# Substitutions in a minibinder against a DUF4351 domain-containing protein

The target was a DUF4351 domain-containing protein from Cyanophyceae.

Target sequence: MIRRIFREGMMRESVIYQEILEEGEEIGIIKGERSLVLLLLEQRVGKLSQIERDRISTLSLERLEALALALLDFSSMANLTTWLEQEEA

Starting binder: SLPEIKKIIDELEEMLKGQSKLYRFTVRVAKAAFEKGLFKLLLIATKPLKKAVKDKMIATGDFGDPIANTAVALTERLEKLVKEQIAKEAQ

Computed backbone of the complex, before any changes:
Amino acid sequence: MIRRIFREGMMRESVIYQEILEEGEEIGIIKGERSLVLLLLEQRVGKLSQIERDRISTLSLERLEALALALLDFSSMANLTTWLEQEEA
Amino acid sequence: SLPEIKKIIDELEEMLKGQSKLYRFTVRVAKAAFEKGLFKLLLIATKPLKKAVKDKMIATGDFGDPIANTAVALTERLEKLVKEQIAKEAQ
Repeated sequence: MIRRIFREGMMRESVIYQEILEEGEEIGIIKGERSLVLLLLEQRVGKLSQIERDRISTLSLERLEALALALLDFSSMANLTTWLEQEEA
Repeated sequence: SLPEIKKIIDELEEMLKGQSKLYRFTVRVAKAAFEKGLFKLLLIATKPLKKAVKDKMIATGDFGDPIANTAVALTERLEKLVKEQIAKEAQ
């Protein structure tokens, strides 16, 4: 009886623990990809203003990954601005 | 050498298969940058690749694994080769 009750408590605690780990992993993925994209963008188009940095910080993971591949073809800040406007429309 | 750079990227892609989305994304960006000849961008990607390999070793406890040690050496070799390619193109 005690082992059965303890095992059930451990299982619930494990599920909650897994949910915390999954949330932390997702946050780390977005932060890591954002950092990489910002470095790549600055190499391609020059220093970003705070406005562009804020816009990039609000992108979903899917959009951030699309931007990472699209920037390989950028040659100027106008390419970034156009891309951001097209994808939001 | 370009063939060696490509081989290392392909080996890292296989080694990081099944790892977190961040690490697979990083390899995908590195591979795409290589395919387009964008070696300064590829160099930027080598740092998170080195981190990805190190994090895999810590998570799996494979510090003594010859494959894991080879993967660390590959990322360092990749960085060196990419720097040499950038310097060669600056001539």

All structures and binding effects described here were computed, and none was measured.

## K21R

K21, in the binder's second helix, rested against target I29. Replacing it with arginine was predicted to bring a gain in affinity, and this variant became the incumbent.

R21 kept the I29 contact, reached target L61 and formed a salt bridge with target E65. Arginine carries the same charge as lysine but spreads it over a broader group at the end of a longer side chain, which probably let it engage the glutamate while still lying along the nonpolar residues.

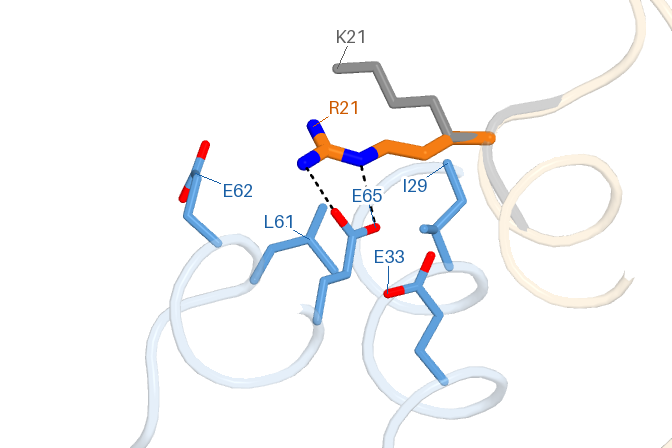
K21R near target I29, E33, L61, E62 and E65, with the old side chain in gray, the new one in orange and target residues in blue. The close-ups each come from a single predicted structure, whose polar contacts are dashed; a bond that most other predictions lack is treated as absent in the text.

## F25M

Binder F25, one turn further along helix 2, touched target E33, L36, E65 and A68. F25M was expected to weaken binding, so phenylalanine stayed.

M25 lost A68 but held the other contacts. Binder R21, T26 and V29 gained packing against target E65, L36 and A68, respectively, without making up the difference. A flexible methionine probably filled this space less well than a broad, rigid ring.

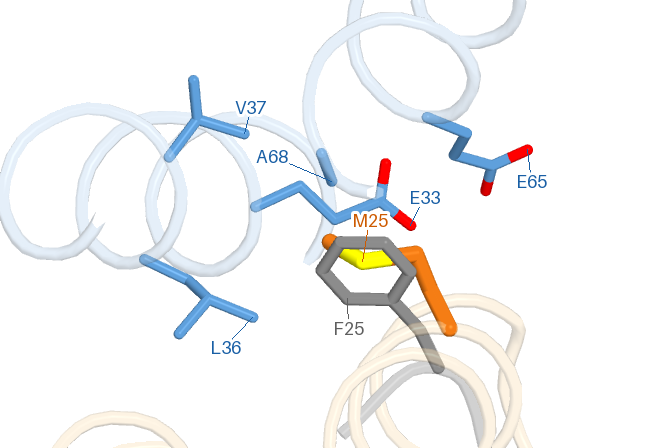
F25M with target E33, L36, V37, E65 and A68.

## L22R

In the incumbent, L22 of helix 2 lay against target G32 and E33. Placing arginine there shifted predicted binding unfavorably, and the substitution was dropped.

R22 touched the same residues but formed no salt bridge with E33, and neighboring binder R21 lost its contact with target I29. Glycine leaves a shallow hollow on a helix surface, and leucine may have covered the one at G32 better than a long, charged side chain could.

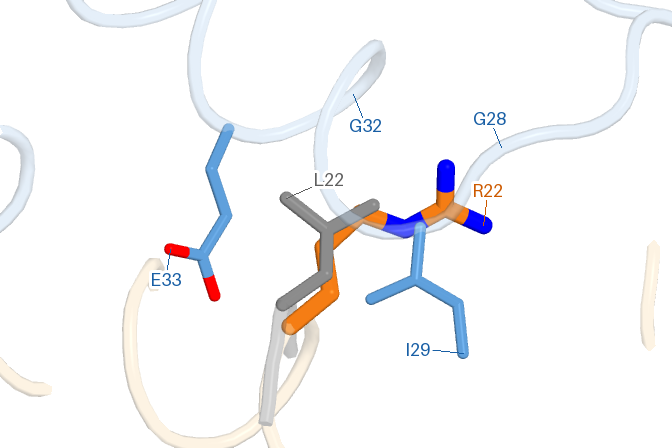
L22R with target G28, I29, G32 and E33, the earlier binder superimposed on the new pose.

## L41W

L41, in binder helix 3, sat among target L40, Q43 and R44. The prediction classed the tryptophan variant as strongly affinity-reducing, and the incumbent stood.

W41 met the same target residues, while binder K40 came away from target Q43. That small change in contacts hardly accounted for so large an effect. The bulky indole ring may have crowded the site and disturbed the fit around it.

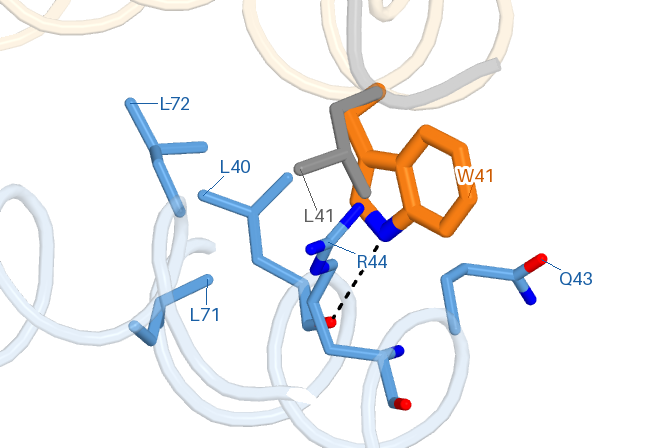
L41W among target L40, Q43, R44, L71 and L72.

## P48Q

Binder P48 lay within helix 3 and touched target L36. Computed affinity following P48Q turned out much higher, and the variant, which also carried K21R, became the incumbent.

Q48 retained L36 and extended to target L39. Helix 2 adjusted too: binder F25 exchanged target L36 for L69, and binder T26 picked up L36. Proline lacks the backbone amide hydrogen that helical hydrogen bonding requires, so its removal may have let helix 3 settle against the target. Glutamine's longer reach may also have helped, and this variant could not separate the two effects.

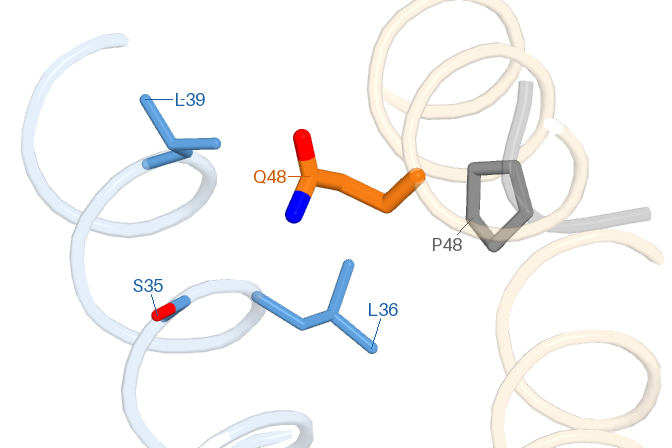
P48Q beside target S35, L36 and L39.

## L41D

In the new incumbent, binder L41 contacted target L40 and Q43. Judging from the model, aspartate probably made no real difference to affinity, and leucine was retained.

D41 kept L40, gave up Q43, and touched target R44 and L72, forming a salt bridge with R44. The charge pair may have offset the cost of drawing a carboxylate out of water. Set beside L41W, this suggested that the position tolerated polarity more readily than bulk.

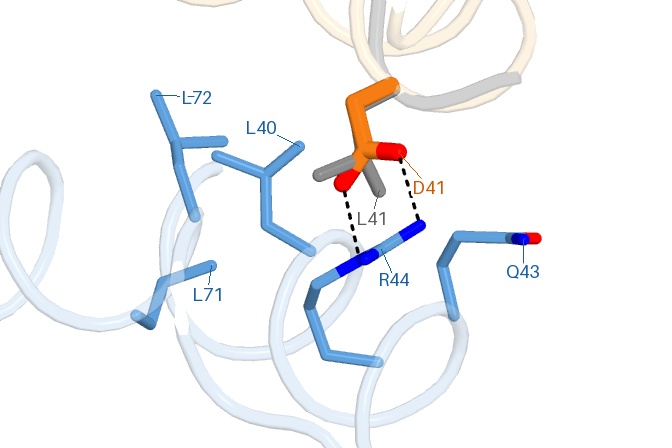
L41D with target L40, Q43, R44, L71 and L72.

## K36A

K36, in binder helix 2, leaned on target L72 and formed a salt bridge with target D73. Shortening it to alanine was expected to leave binding as it was, and the incumbent did not change.

A36 had no persistent contact with the target. The lost salt bridge had apparently contributed little, as often happens at the edge of an interface, where water competes for both charges.

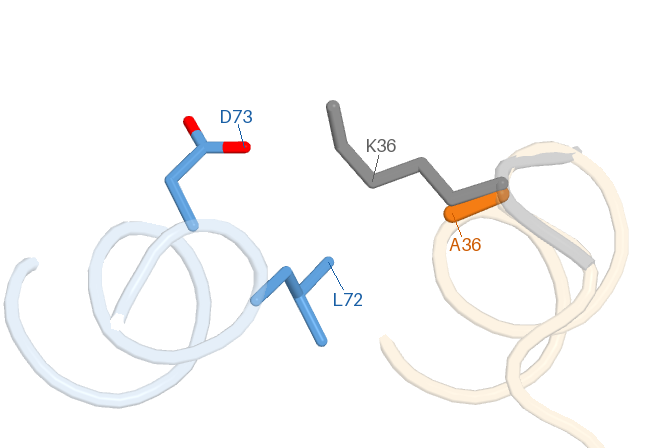
K36A opposite target L72 and D73.

## S20F

Binder S20, in the loop before helix 2, only grazed target I29. Phenylalanine, when placed there, left modelled binding where it was and was not carried forward.

F20 lay against target E25 and I29. Elsewhere, binder R28 met target L69, and binder K56 formed a salt bridge with E25. The added contacts did not explain the neutral result, though a partly exposed ring on a loop may have cost as much as it gained.

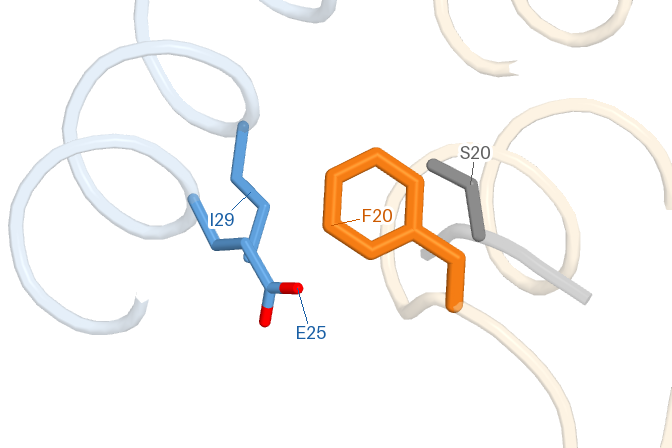
S20F beside target E25 and I29.

## L38I

L38, in the loop between binder helices 2 and 3, contacted target R44 and L72. The isoleucine variant was classed as affinity-neutral in the prediction, so L38 remained.

I38 had the same partners, and binder R28 gained contact with target L69. The two side chains are isomers that differ in where they branch, and either seemed able to cover this patch.

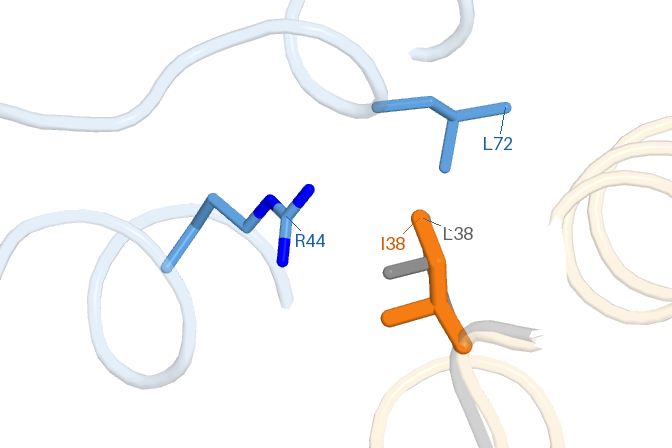
L38I with target R44 and L72.

## G61A

Binder G61 lay in a loop and made no lasting contact with the target. Predicted affinity following G61A turned out unchanged, and glycine was kept.

A61 likewise stayed clear of the target. The added methyl group would restrict the backbone, but apparently not in a way that reached the interface.

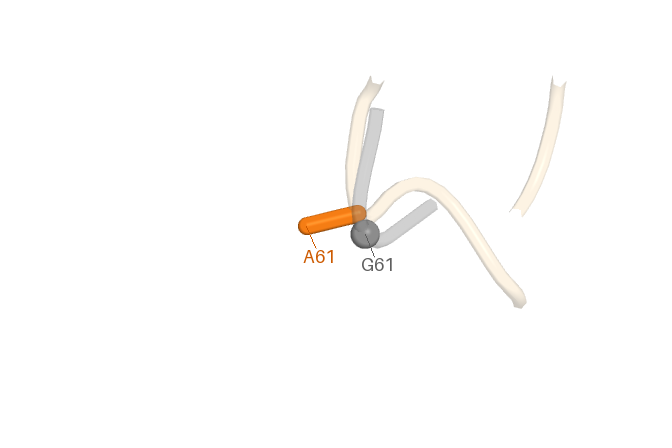
G61A, with no target residue near enough to be drawn.

## L22S

In this incumbent, L22 of helix 2 covered target I29, G32 and E33. The model pointed to a probable loss in affinity with serine, and the variant was set aside.

S22 reached only I29, and binder R21 lost its own contact with that residue, as it had with L22R. Serine was probably too short and polar to replace leucine over G32.

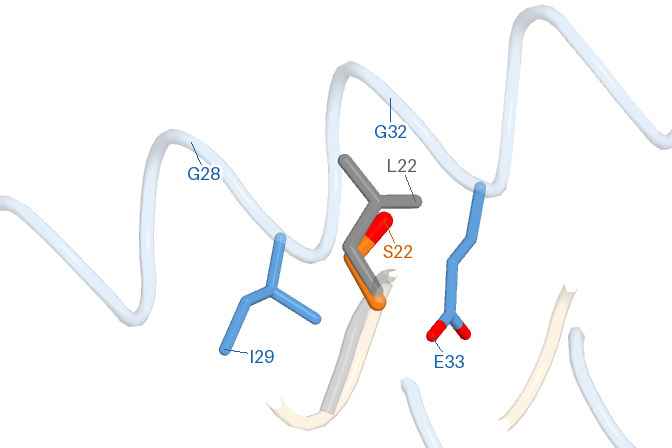
L22S facing target G28, I29, G32 and E33.

## K40E

K40, in binder helix 3, touched target Q43. Reversing its charge with glutamate was expected to have no real effect on binding, and lysine stayed.

E40 still rested against Q43. Because that partner was uncharged, the sign of the binder's charge probably mattered little.

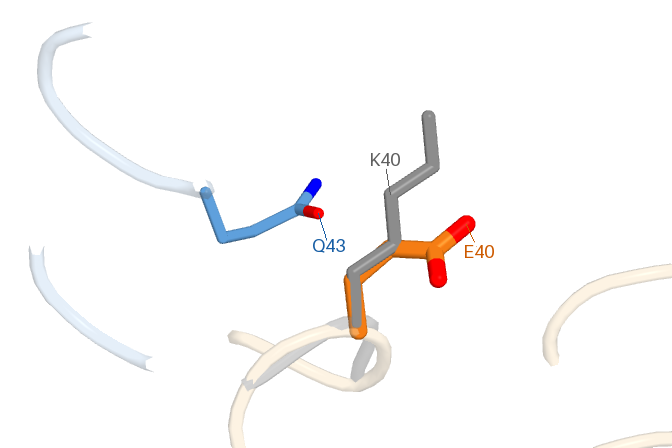
K40E next to target Q43.

## L41Q

Binder L41, lying against target L40 and Q43, was next replaced with glutamine. In the incumbent, this substitution left predicted binding about where it had been, and it was not adopted.

Q41 contacted target L40, R44 and L72, as aspartate had, but without the salt bridge. A charge pair was therefore apparently not required for a polar residue to fit. Modest size was the simplest feature setting leucine, aspartate and glutamine apart from tryptophan.

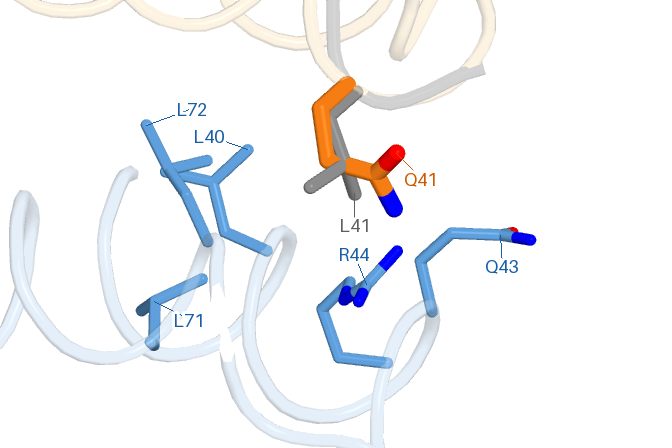
L41Q among target L40, Q43, R44, L71 and L72.

## L22K

Lysine was substituted for binder L22, which spanned target I29, G32 and E33. The variant's predicted class was affinity-reducing, and the incumbent was kept.

K22 touched only I29 and made no salt bridge with E33, while binder R21 again lost I29. Arginine, serine and lysine had all disturbed that neighbor despite their different lengths. This suggested that leucine's compact, nonpolar shape both covered the target helix and helped seat R21.

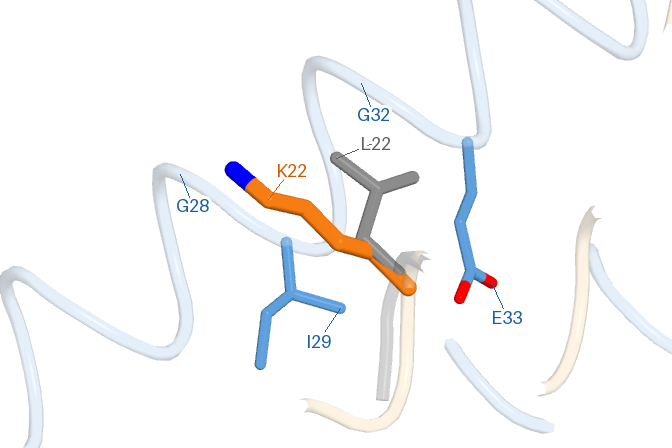
L22K with target G28, I29, G32 and E33.

## R28L

R28, in binder helix 2, made only glancing contact with target L69. Modelled affinity following R28L came out essentially unchanged, so arginine remained.

L28 formed no consistent contact with the target. A leucine pair might have been favorable, but the shorter side chain probably sat too far from L69 to form one.

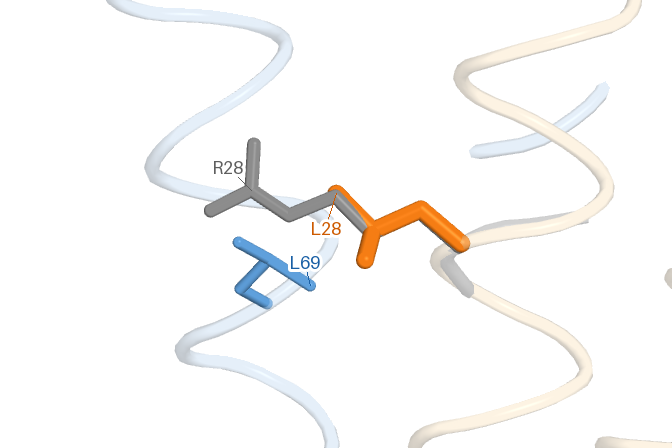
R28L with target L69.

## K40D

Binder K40, resting on target Q43 from helix 3, was changed to aspartate. The prediction suggested no real difference in affinity, and the substitution was not kept.

D40 maintained the contact and added a hydrogen bond to Q43. That bond probably just replaced bonds to water, consistent with the indifference to glutamate at this position.

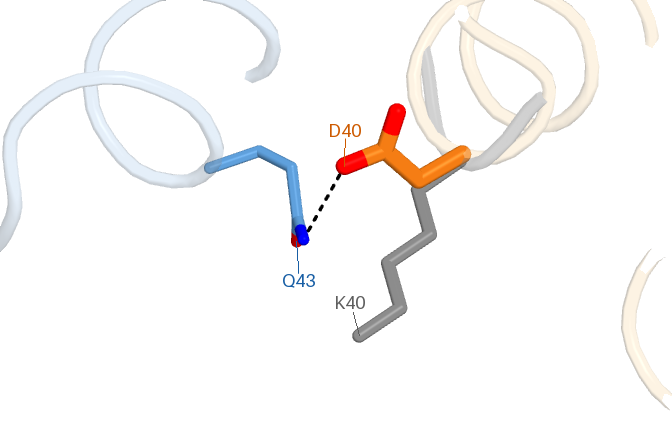
K40D beside target Q43.

## R21H

R21, in binder helix 2, touched target I29 and L61 and formed a salt bridge with target E65. R21H was expected to leave binding much the same, and arginine was retained.

H21 kept I29, lost L61 and engaged E65 through a hydrogen bond. Arginine and histidine thus shared a polar link to E65 that the original lysine had lacked. That link probably mattered more than a full positive charge or the L61 contact.

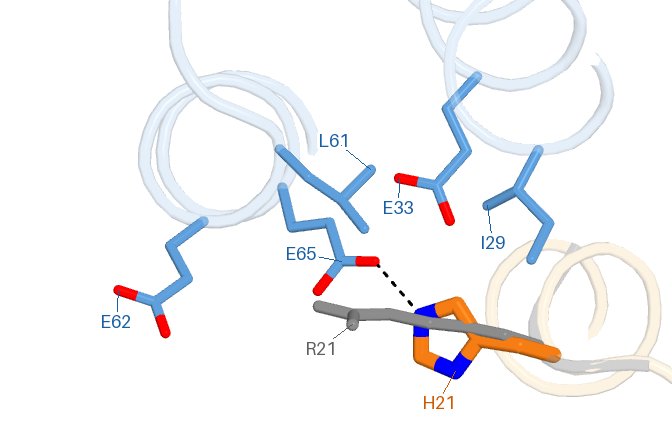
R21H with target I29, E33, L61, E62 and E65.

## The final design

The best design overall carried K21R and P48Q and was predicted to bind far better than the starting binder, with a confidently modelled interface.

Final binder: SLPEIKKIIDELEEMLKGQSRLYRFTVRVAKAAFEKGLFKLLLIATKQLKKAVKDKMIATGDFGDPIANTAVALTERLEKLVKEQIAKEAQ

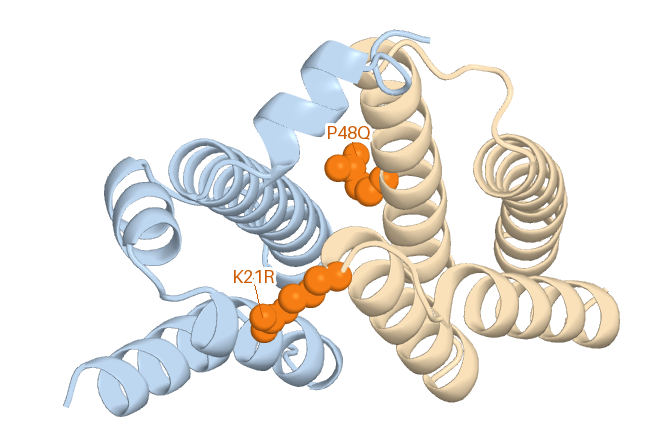
The whole final complex, with the target in pale blue, the binder in pale orange and the side chains changed by K21R and P48Q as orange spheres.

## What the predictions favored against this target

The modelled interface rested mainly on binder helices 2 and 3. On helix 2, the predictions favored arginine or histidine at position 21, lying on target I29 and making a polar bond to target E65. They preferred leucine at 22, over target G32, and phenylalanine at 25, reaching target A68 and L69.

On helix 3, they strongly favored glutamine over proline at 48, against target L36 and L39. Position 41, beside target L40, accepted moderately sized side chains, whether nonpolar, polar or acidic. Binder T26 and I44 also contacted the target but were never varied, so their preferences remained unknown.

The substitutions tried at binder positions 20, 28, 36, 38, 40 and 61 left predicted affinity about the same, even when a salt bridge or hydrogen bond came or went. The choices to avoid, according to the predictions, were lysine at 21, small polar or positively charged residues at 22, methionine in place of the ring at 25, a residue as bulky as tryptophan at 41, and proline at 48.